The target is a winged helix-turn-helix transcriptional regulator from Actinomycetes.

Target sequence: MPPTPETAFRIGQTLRELLRLAPEIHATLARRVGIGVTDLIALDHVTASDTPLGVVELGNRLGIRSASATVLVDRLTAAGHLERVPHETDRRRITVRPTDAARTDALEALGPLVPKILEVVGKLDADSAEEILVFLQEISATLTAFCAAFSEWNHNVSVVKTPNV

Starting minibinder sequence: MSELEKLILEDFEEFKKEMLEKGKRYEEELKKADGYDREEWEYLLRMNKPQFILFSAMYAEELKMAKEAAQ

Structure prediction before any mutation:
Amino acid sequence: MPPTPETAFRIGQTLRELLRLAPEIHATLARRVGIGVTDLIALDHVTASDTPLGVVELGNRLGIRSASATVLVDRLTAAGHLERVPHETDRRRITVRPTDAARTDALEALGPLVPKILEVVGKLDADSAEEILVFLQEISATLTAFCAAFSEWNHNVSVVKTPNV
Amino acid sequence: MSELEKLILEDFEEFKKEMLEKGKRYEEELKKADGYDREEWEYLLRMNKPQFILFSAMYAEELKMAKEAAQ
Repeated sequence: MPPTPETAFRIGQTLRELLRLAPEIHATLARRVGIGVTDLIALDHVTASDTPLGVVELGNRLGIRSASATVLVDRLTAAGHLERVPHETDRRRITVRPTDAARTDALEALGPLVPKILEVVGKLDADSAEEILVFLQEISATLTAFCAAFSEWNHNVSVVKTPNV
Repeated sequence: MSELEKLILEDFEEFKKEMLEKGKRYEEELKKADGYDREEWEYLLRMNKPQFILFSAMYAEELKMAKEAAQ
């Protein structure tokens, strides 16, 4: 049985409120760790990667030039958050991974938040929690698809709108 | 005007107020900031405007749909 229009609106409004908080959460975590916001986002990318990430690849993900990514990596390495890992087959290529110290700092920065979230989740019964999980997974997939479609739209628009010489 | 339309409009007004207040605060703090504090306020300000534009457009679409449903 579908929800009322009012309930559907309130669910959508609540999701928008959560999305609006993301920049403030990033800024808060960066301050608690003692690094810049771009540094925090870089660490998030490196931590999420299954394999050590190349400096050029990191720069691309951050939307910054290679030289700026190198400066950022140098800063985070000096601060003890990243470590360089030689590429297995090309010693000229440098990859990075998070240090144990970066992991510990992230856990400490999140420490006030994660237990409170778990308390909220713990009040749900198992069936309700499963329904919410499935719902949130479907929302996440919808947002991911939107981002992917926008990237292709932007690429196609740039190609079409490239001026003649 | 339907109850859904009233709900959307009320939420939209609160949203606009919050986002404008945040944007004004971020601009004021940016003028005072240096170092990575400046980077923090620049980031927050840079995110504030696209969020305001995007979600305002979503509110407008929701009002349109609610208005059509009430006919």

All structures and outcomes described here are computed predictions, unverified by measurement.

## Round 1: K22H and E39Q

Together, K22H and E39Q are predicted to weaken binding. In the starting design, binder K22 forms a salt bridge with target E24, while binder E39 packs against target G36 and hydrogen bonds to T38, including its backbone. Both mutations remove a charge, but the variant has no reliable pose to show which matters.

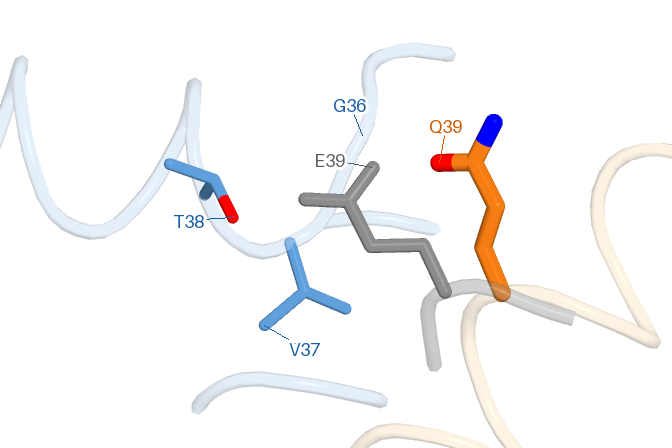
E39Q near target G36, V37 and T38, with the old side chain gray, the new one orange and target residues blue. Throughout, dashed lines are the polar contacts of just the one model drawn; a bond that most other predictions lack is treated as absent in the text.

## Round 2: E39Q and F55K

For the E39Q/F55K variant, predicted affinity declines sharply, and its placement is uncertain. Binder F55 originally lies against target R16 and R20. A lysine there may repel both arginines, although its effect cannot be separated from that of E39Q.

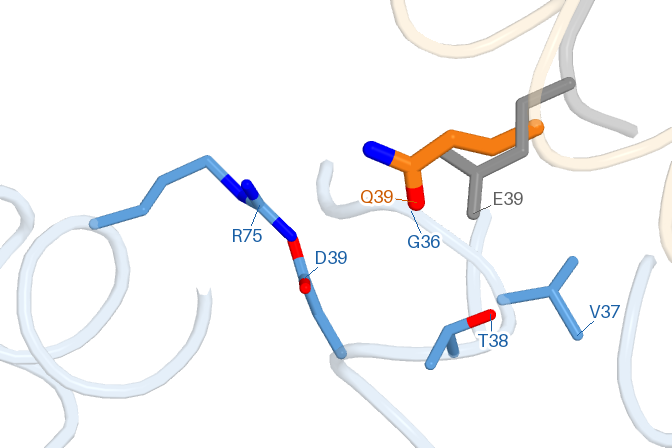
E39Q with target G36, V37, T38, D39 and R75.

## Round 3: L7Q and L44F

Grafting L7Q and L44F onto the incumbent, still the starting design, leaves its modelled grip about the same. Binder F44 covers target P23, E24 and A27 as leucine does. Binder Q7 keeps target F9 but gives up E6 and R10. Elsewhere, binder L4 gains target F9, while binder K22 and Y26 lose their bonds to target E24. Neither mutation is kept.

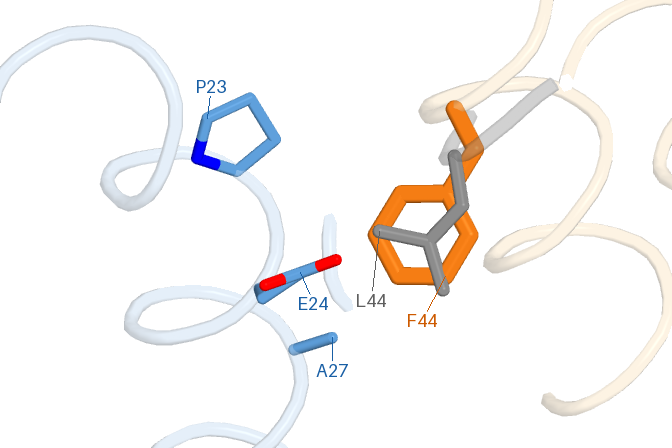
L44F beside target P23, E24 and A27.

## Round 4: K22H and Y43M

The K22H and Y43M mutations greatly reduce computed affinity, leaving no dependable pose. Binder Y43 normally sits against target P23, H26, V37 and I41 and hydrogen bonds to H26. Methionine lacks both the ring and the hydroxyl, a plausible cost on top of any from K22H.

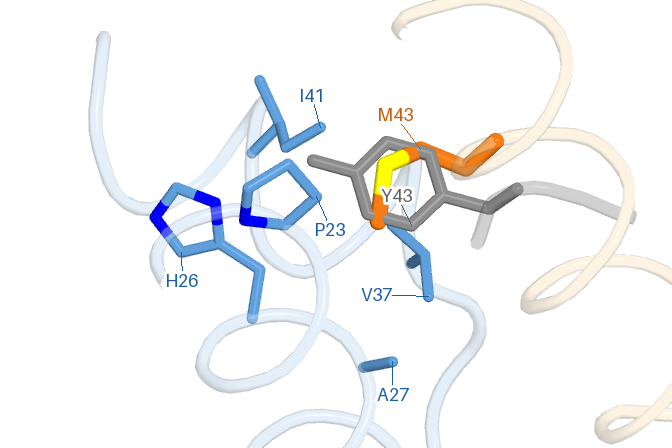
Y43M among target P23, H26, A27, V37 and I41.

## Round 5: Q51M and A69E

Predicted engagement of the target by the Q51M/A69E variant is essentially unchanged. Binder M51 retains the contact with target R20 and adds P23, while binder position 69 makes no lasting contact in either form. The incumbent stays.

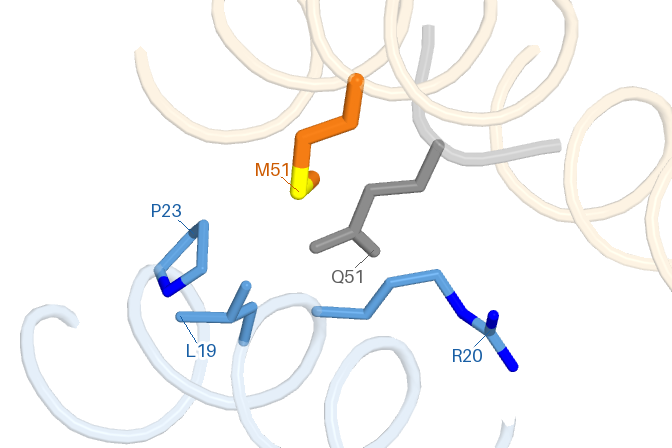
Q51M near target L19, R20 and P23.

## Round 6: L7W and F15Y

The L7W/F15Y variant is expected to bind more weakly than the incumbent. Binder L7 rests on target E6, F9 and R10, and binder F15 on target R20. The larger replacements may fit these sites poorly, but the complex is too uncertain to tell.

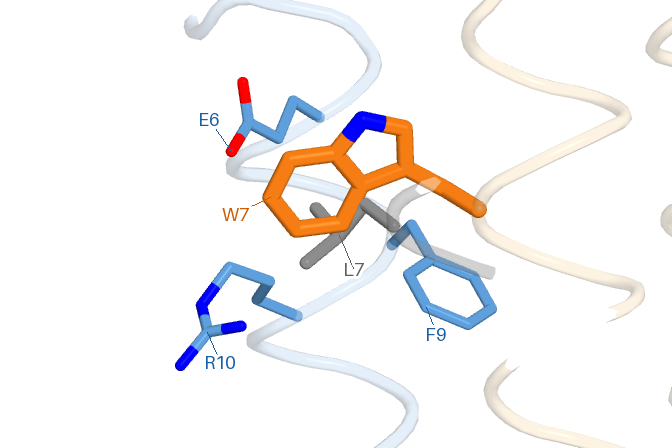
L7W beside target E6, F9 and R10.

## Round 7: D11S and G23A

D11S and G23A are predicted to strengthen binding, and both are carried forward. Binder D11 packs against target F9 and Q13, whereas serine keeps F9 and hydrogen bonds to Q13. Binder A23 has no steady target contact, though alanine may stabilize the first helix better than glycine. Either mutation could account for the gain.

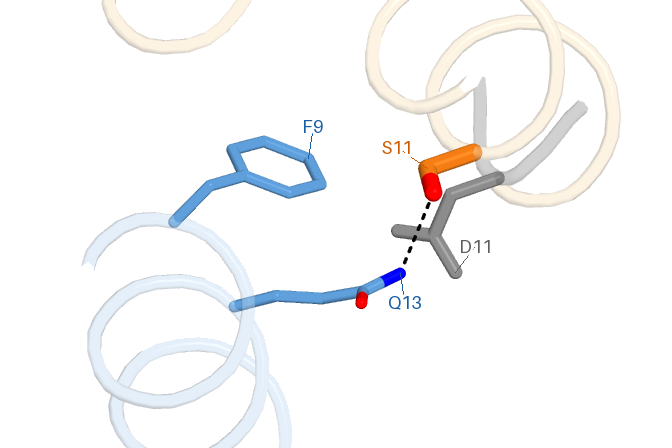
D11S with target F9 and Q13.

## Round 8: K22Q and E39A

For the K22Q/E39A variant, computed affinity declines. Binder Q22 removes a positive charge close to target R20 but gives up the salt bridge to E24. Binder A39 only grazes target V37, losing glutamate's hydrogen bonds to T38 and the V37 backbone. These polar losses probably outweigh any relief of repulsion.

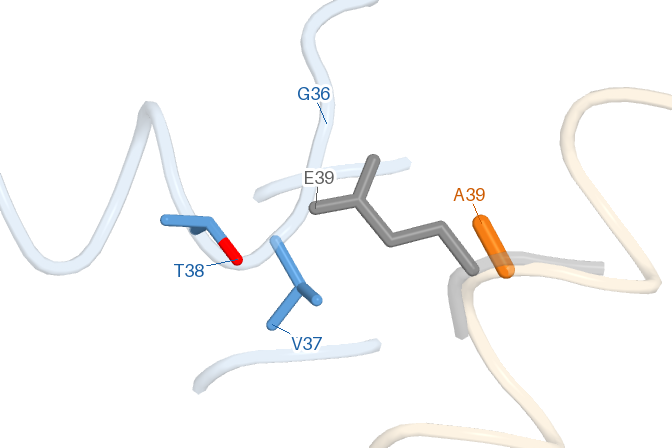
E39A near target G36, V37 and T38.

## Round 9: L7Y and Y59W

Adding L7Y and Y59W to the incumbent loosens its modelled grip. Binder Y7 loses target E6 but forms hydrogen bonds to R10 and Q13, and binder W59 reaches target Q13 as well as F9. The added contacts do not explain the decline.

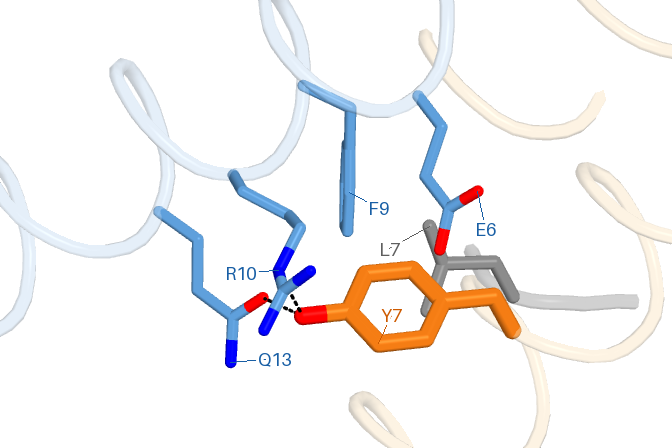
L7Y among target E6, F9, R10 and Q13.

## Round 10: L44A

The L44A mutation greatly reduces predicted affinity, and the binder can no longer be placed with confidence. Binder L44 covers target P23, E24 and A27. Alanine is probably too short to fill this site, whereas phenylalanine preserves the same contacts in round 3.

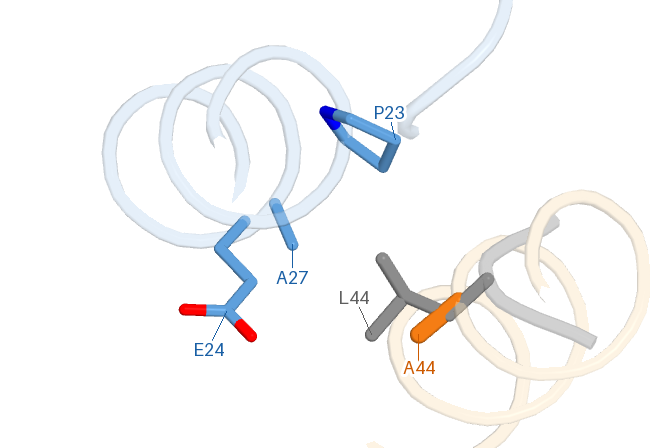
L44A facing target P23, E24 and A27.

## Round 11: E18T and Y59H

Modelled engagement by the E18T/Y59H variant wanes. Binder T18 cannot form glutamate's salt bridge with target R20, and binder H59 leaves target F9 and merely brushes R16. Either the lost charge pair or the lost aromatic packing could be responsible.

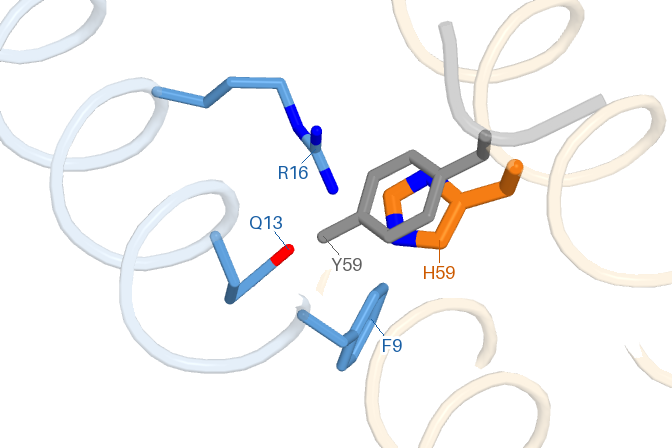
Y59H with target F9, Q13 and R16.

## Round 12: E62D

The E62D variant is expected to bind more strongly than the incumbent and replaces it. Binder D62 keeps both the packing against target F9 and the salt bridge with R16. Elsewhere, binder M19 gains contact with target R20, and binder E39 with target V37. The shorter acid may hold its salt bridge at less cost in flexibility, though its own contacts show no difference.

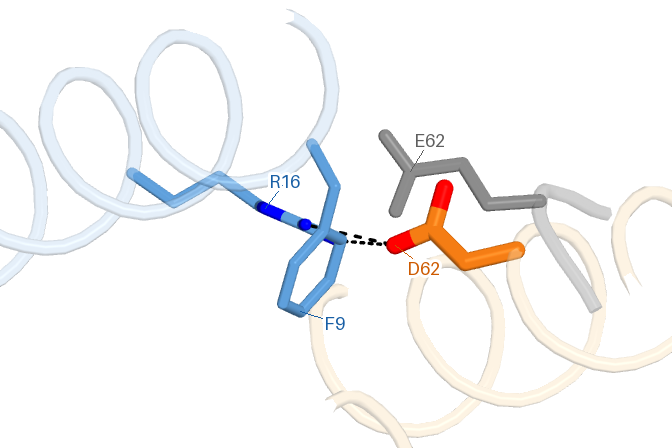
E62D beside target F9 and R16.

## Round 13: P50I and F55Y

P50I and F55Y are predicted to strengthen binding, and both are adopted. Binder Y55 lies against target R16 and R20 as phenylalanine does, and binder E39 gains a hydrogen bond to the backbone of target V37. Binder position 50 has no steady target contact, but replacing proline may make the second helix more regular. Neither mutation is tested alone.

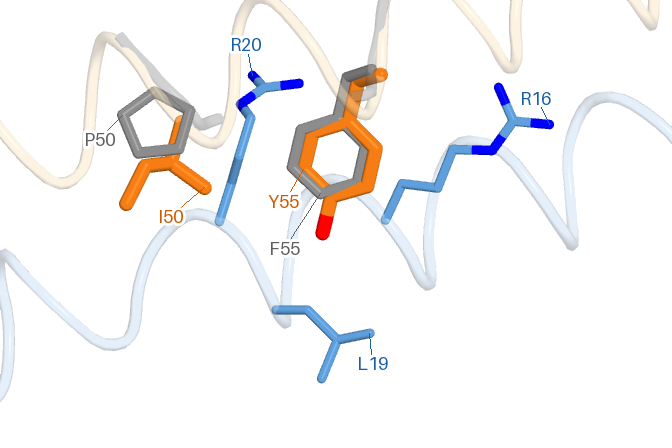
F55Y and P50I with target R16, L19 and R20.

## Round 14: Q51D

For the Q51D variant, computed affinity holds roughly steady, and the mutation is not kept. Binder D51 still touches target R20 but loses glutamine's hydrogen bond to its backbone. No salt bridge appears despite the opposite charges.

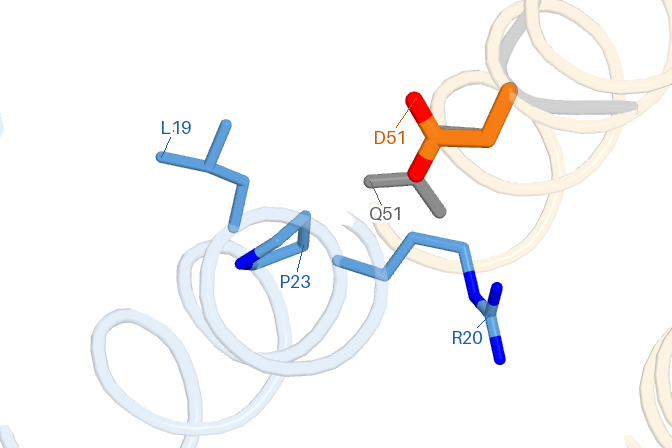
Q51D near target L19, R20 and P23.

## Round 15: E42N and R46S

Grafting E42N and R46S onto the incumbent leaves its predicted grip much the same. Neither binder position holds a steady target contact before or after, which may explain the tolerance. Binder E39 loses its hydrogen bond to the backbone of target V37. The incumbent is retained.

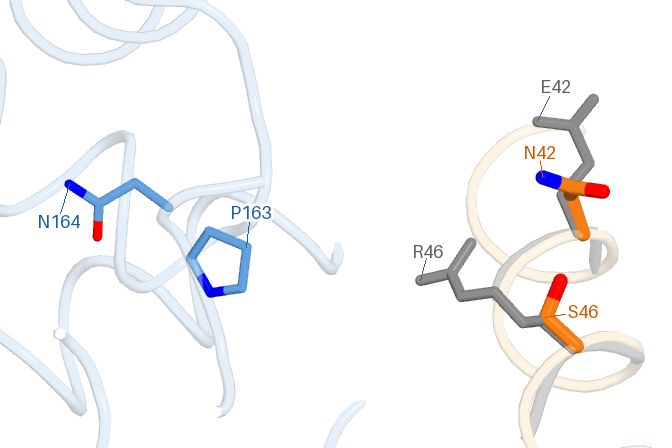
E42N and R46S with target P163 and N164.

## Round 16: M47Q

The M47Q mutation is about neutral for modelled affinity and is set aside. Binder Q47 packs against target P23 as methionine does, suggesting that this contact tolerates a polar side chain of similar length. The bond from binder E39 to target V37 again disappears without evident cost.

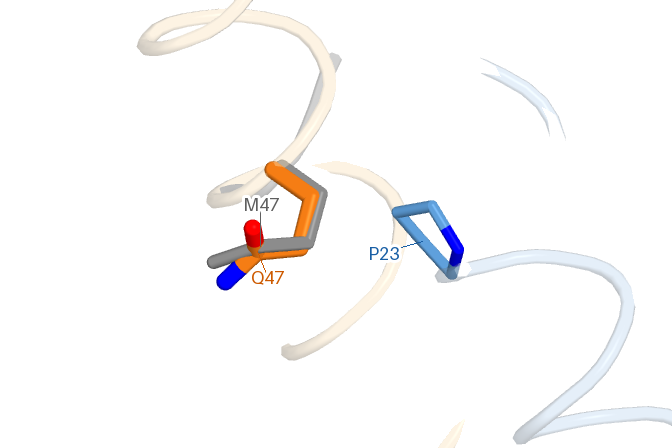
M47Q beside target P23.

## Round 17: E40A and W41Y

Predicted engagement by the E40A/W41Y variant intensifies, making it the incumbent. Binder A40 gives up packing against target A27 and a salt bridge with R31, and only skims A27 and V37. Binder position 41 grazes target R31 with either ring. These contacts do not explain the gain, though alanine's preference for helices may contribute.

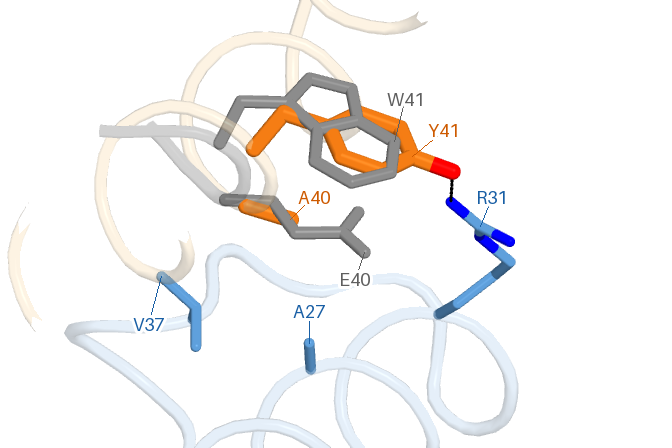
E40A and W41Y near target A27, R31 and V37.

## Round 18: A40F

The A40F variant is expected to bind more weakly than the incumbent. Binder F40 presses against target A30, R31, G36 and V37, where alanine makes little contact at all. The ring may crowd this part of the target, so that added contact brings a poorer fit.

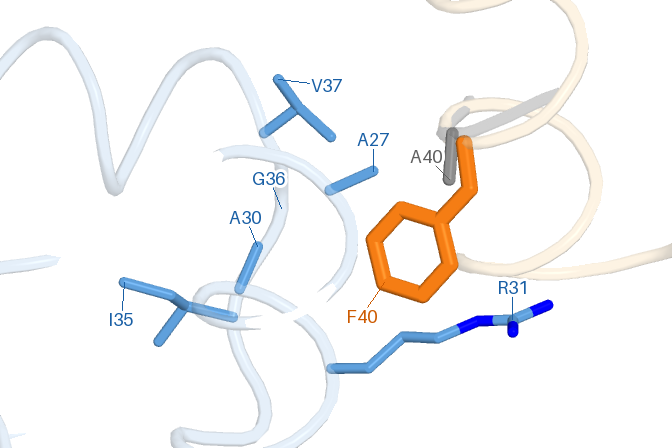
A40F among target A27, A30, R31, I35, G36 and V37.

## Round 19: M19D and R46I

M19D and R46I are predicted to weaken binding. Binder D19 loses most of methionine's contact with target R20, and binder I46 loses a faint contact with target V165. Binder K22 also loses its salt bridge to target E24, while binder E18 comes near the like-charged target E17. Lost packing and poorer charge pairing may both contribute.

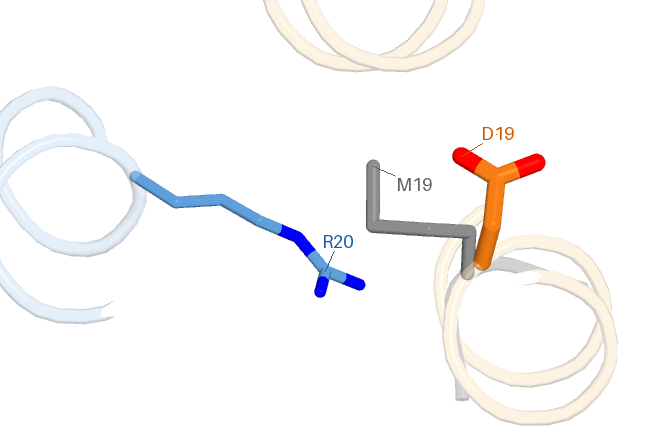
M19D beside target R20.

## Resulting design and target preferences

The best design is the round 17 variant, carrying D11S, G23A, E40A, W41Y, P50I, F55Y and E62D. Its predicted binding is far better than that of the starting design, and its interface is modelled with confidence.

Final sequence: MSELEKLILESFEEFKKEMLEKAKRYEEELKKADGYDREAYEYLLRMNKIQFILYSAMYAEDLKMAKEAAQ

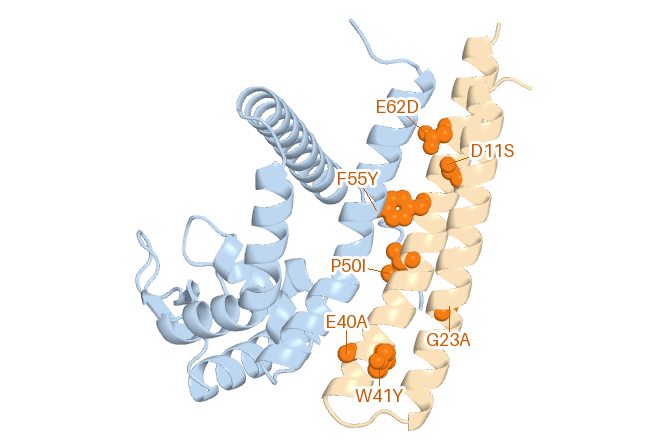
The final complex, with the target pale blue, the binder pale orange and side chains that differ from the start as orange spheres.

Around target F9, the predictions favor hydrophobic packing from binder L4, L7, I8 and Y59, with a small polar S11 bonding to target Q13. Target R16 and R20 are best met by both packing and charge: binder F15, M19, Y55 and M58 lie against the arginines, while binder D62 and E18 supply salt bridges. Binder K22 and Y26 provide polar partners for target E24.

Near target P23, H26 and A27, the predictions favor tyrosine at binder position 43 and a large hydrophobic residue at 44, with glutamate at 39 hydrogen bonding to target T38. Helix-compatible residues at binder positions 23 and 50 accompany gains, and positions 42, 47, 51 and 69 tolerate the changes tried.

The clearest binder changes to avoid are truncating L44 and placing a bulky ring at 40, each tested alone. Paired mutations also argue, less firmly, against large aromatics at 7, a positive charge at 55, a short acid at 19, and removal of the charges at 18, 22 and 39.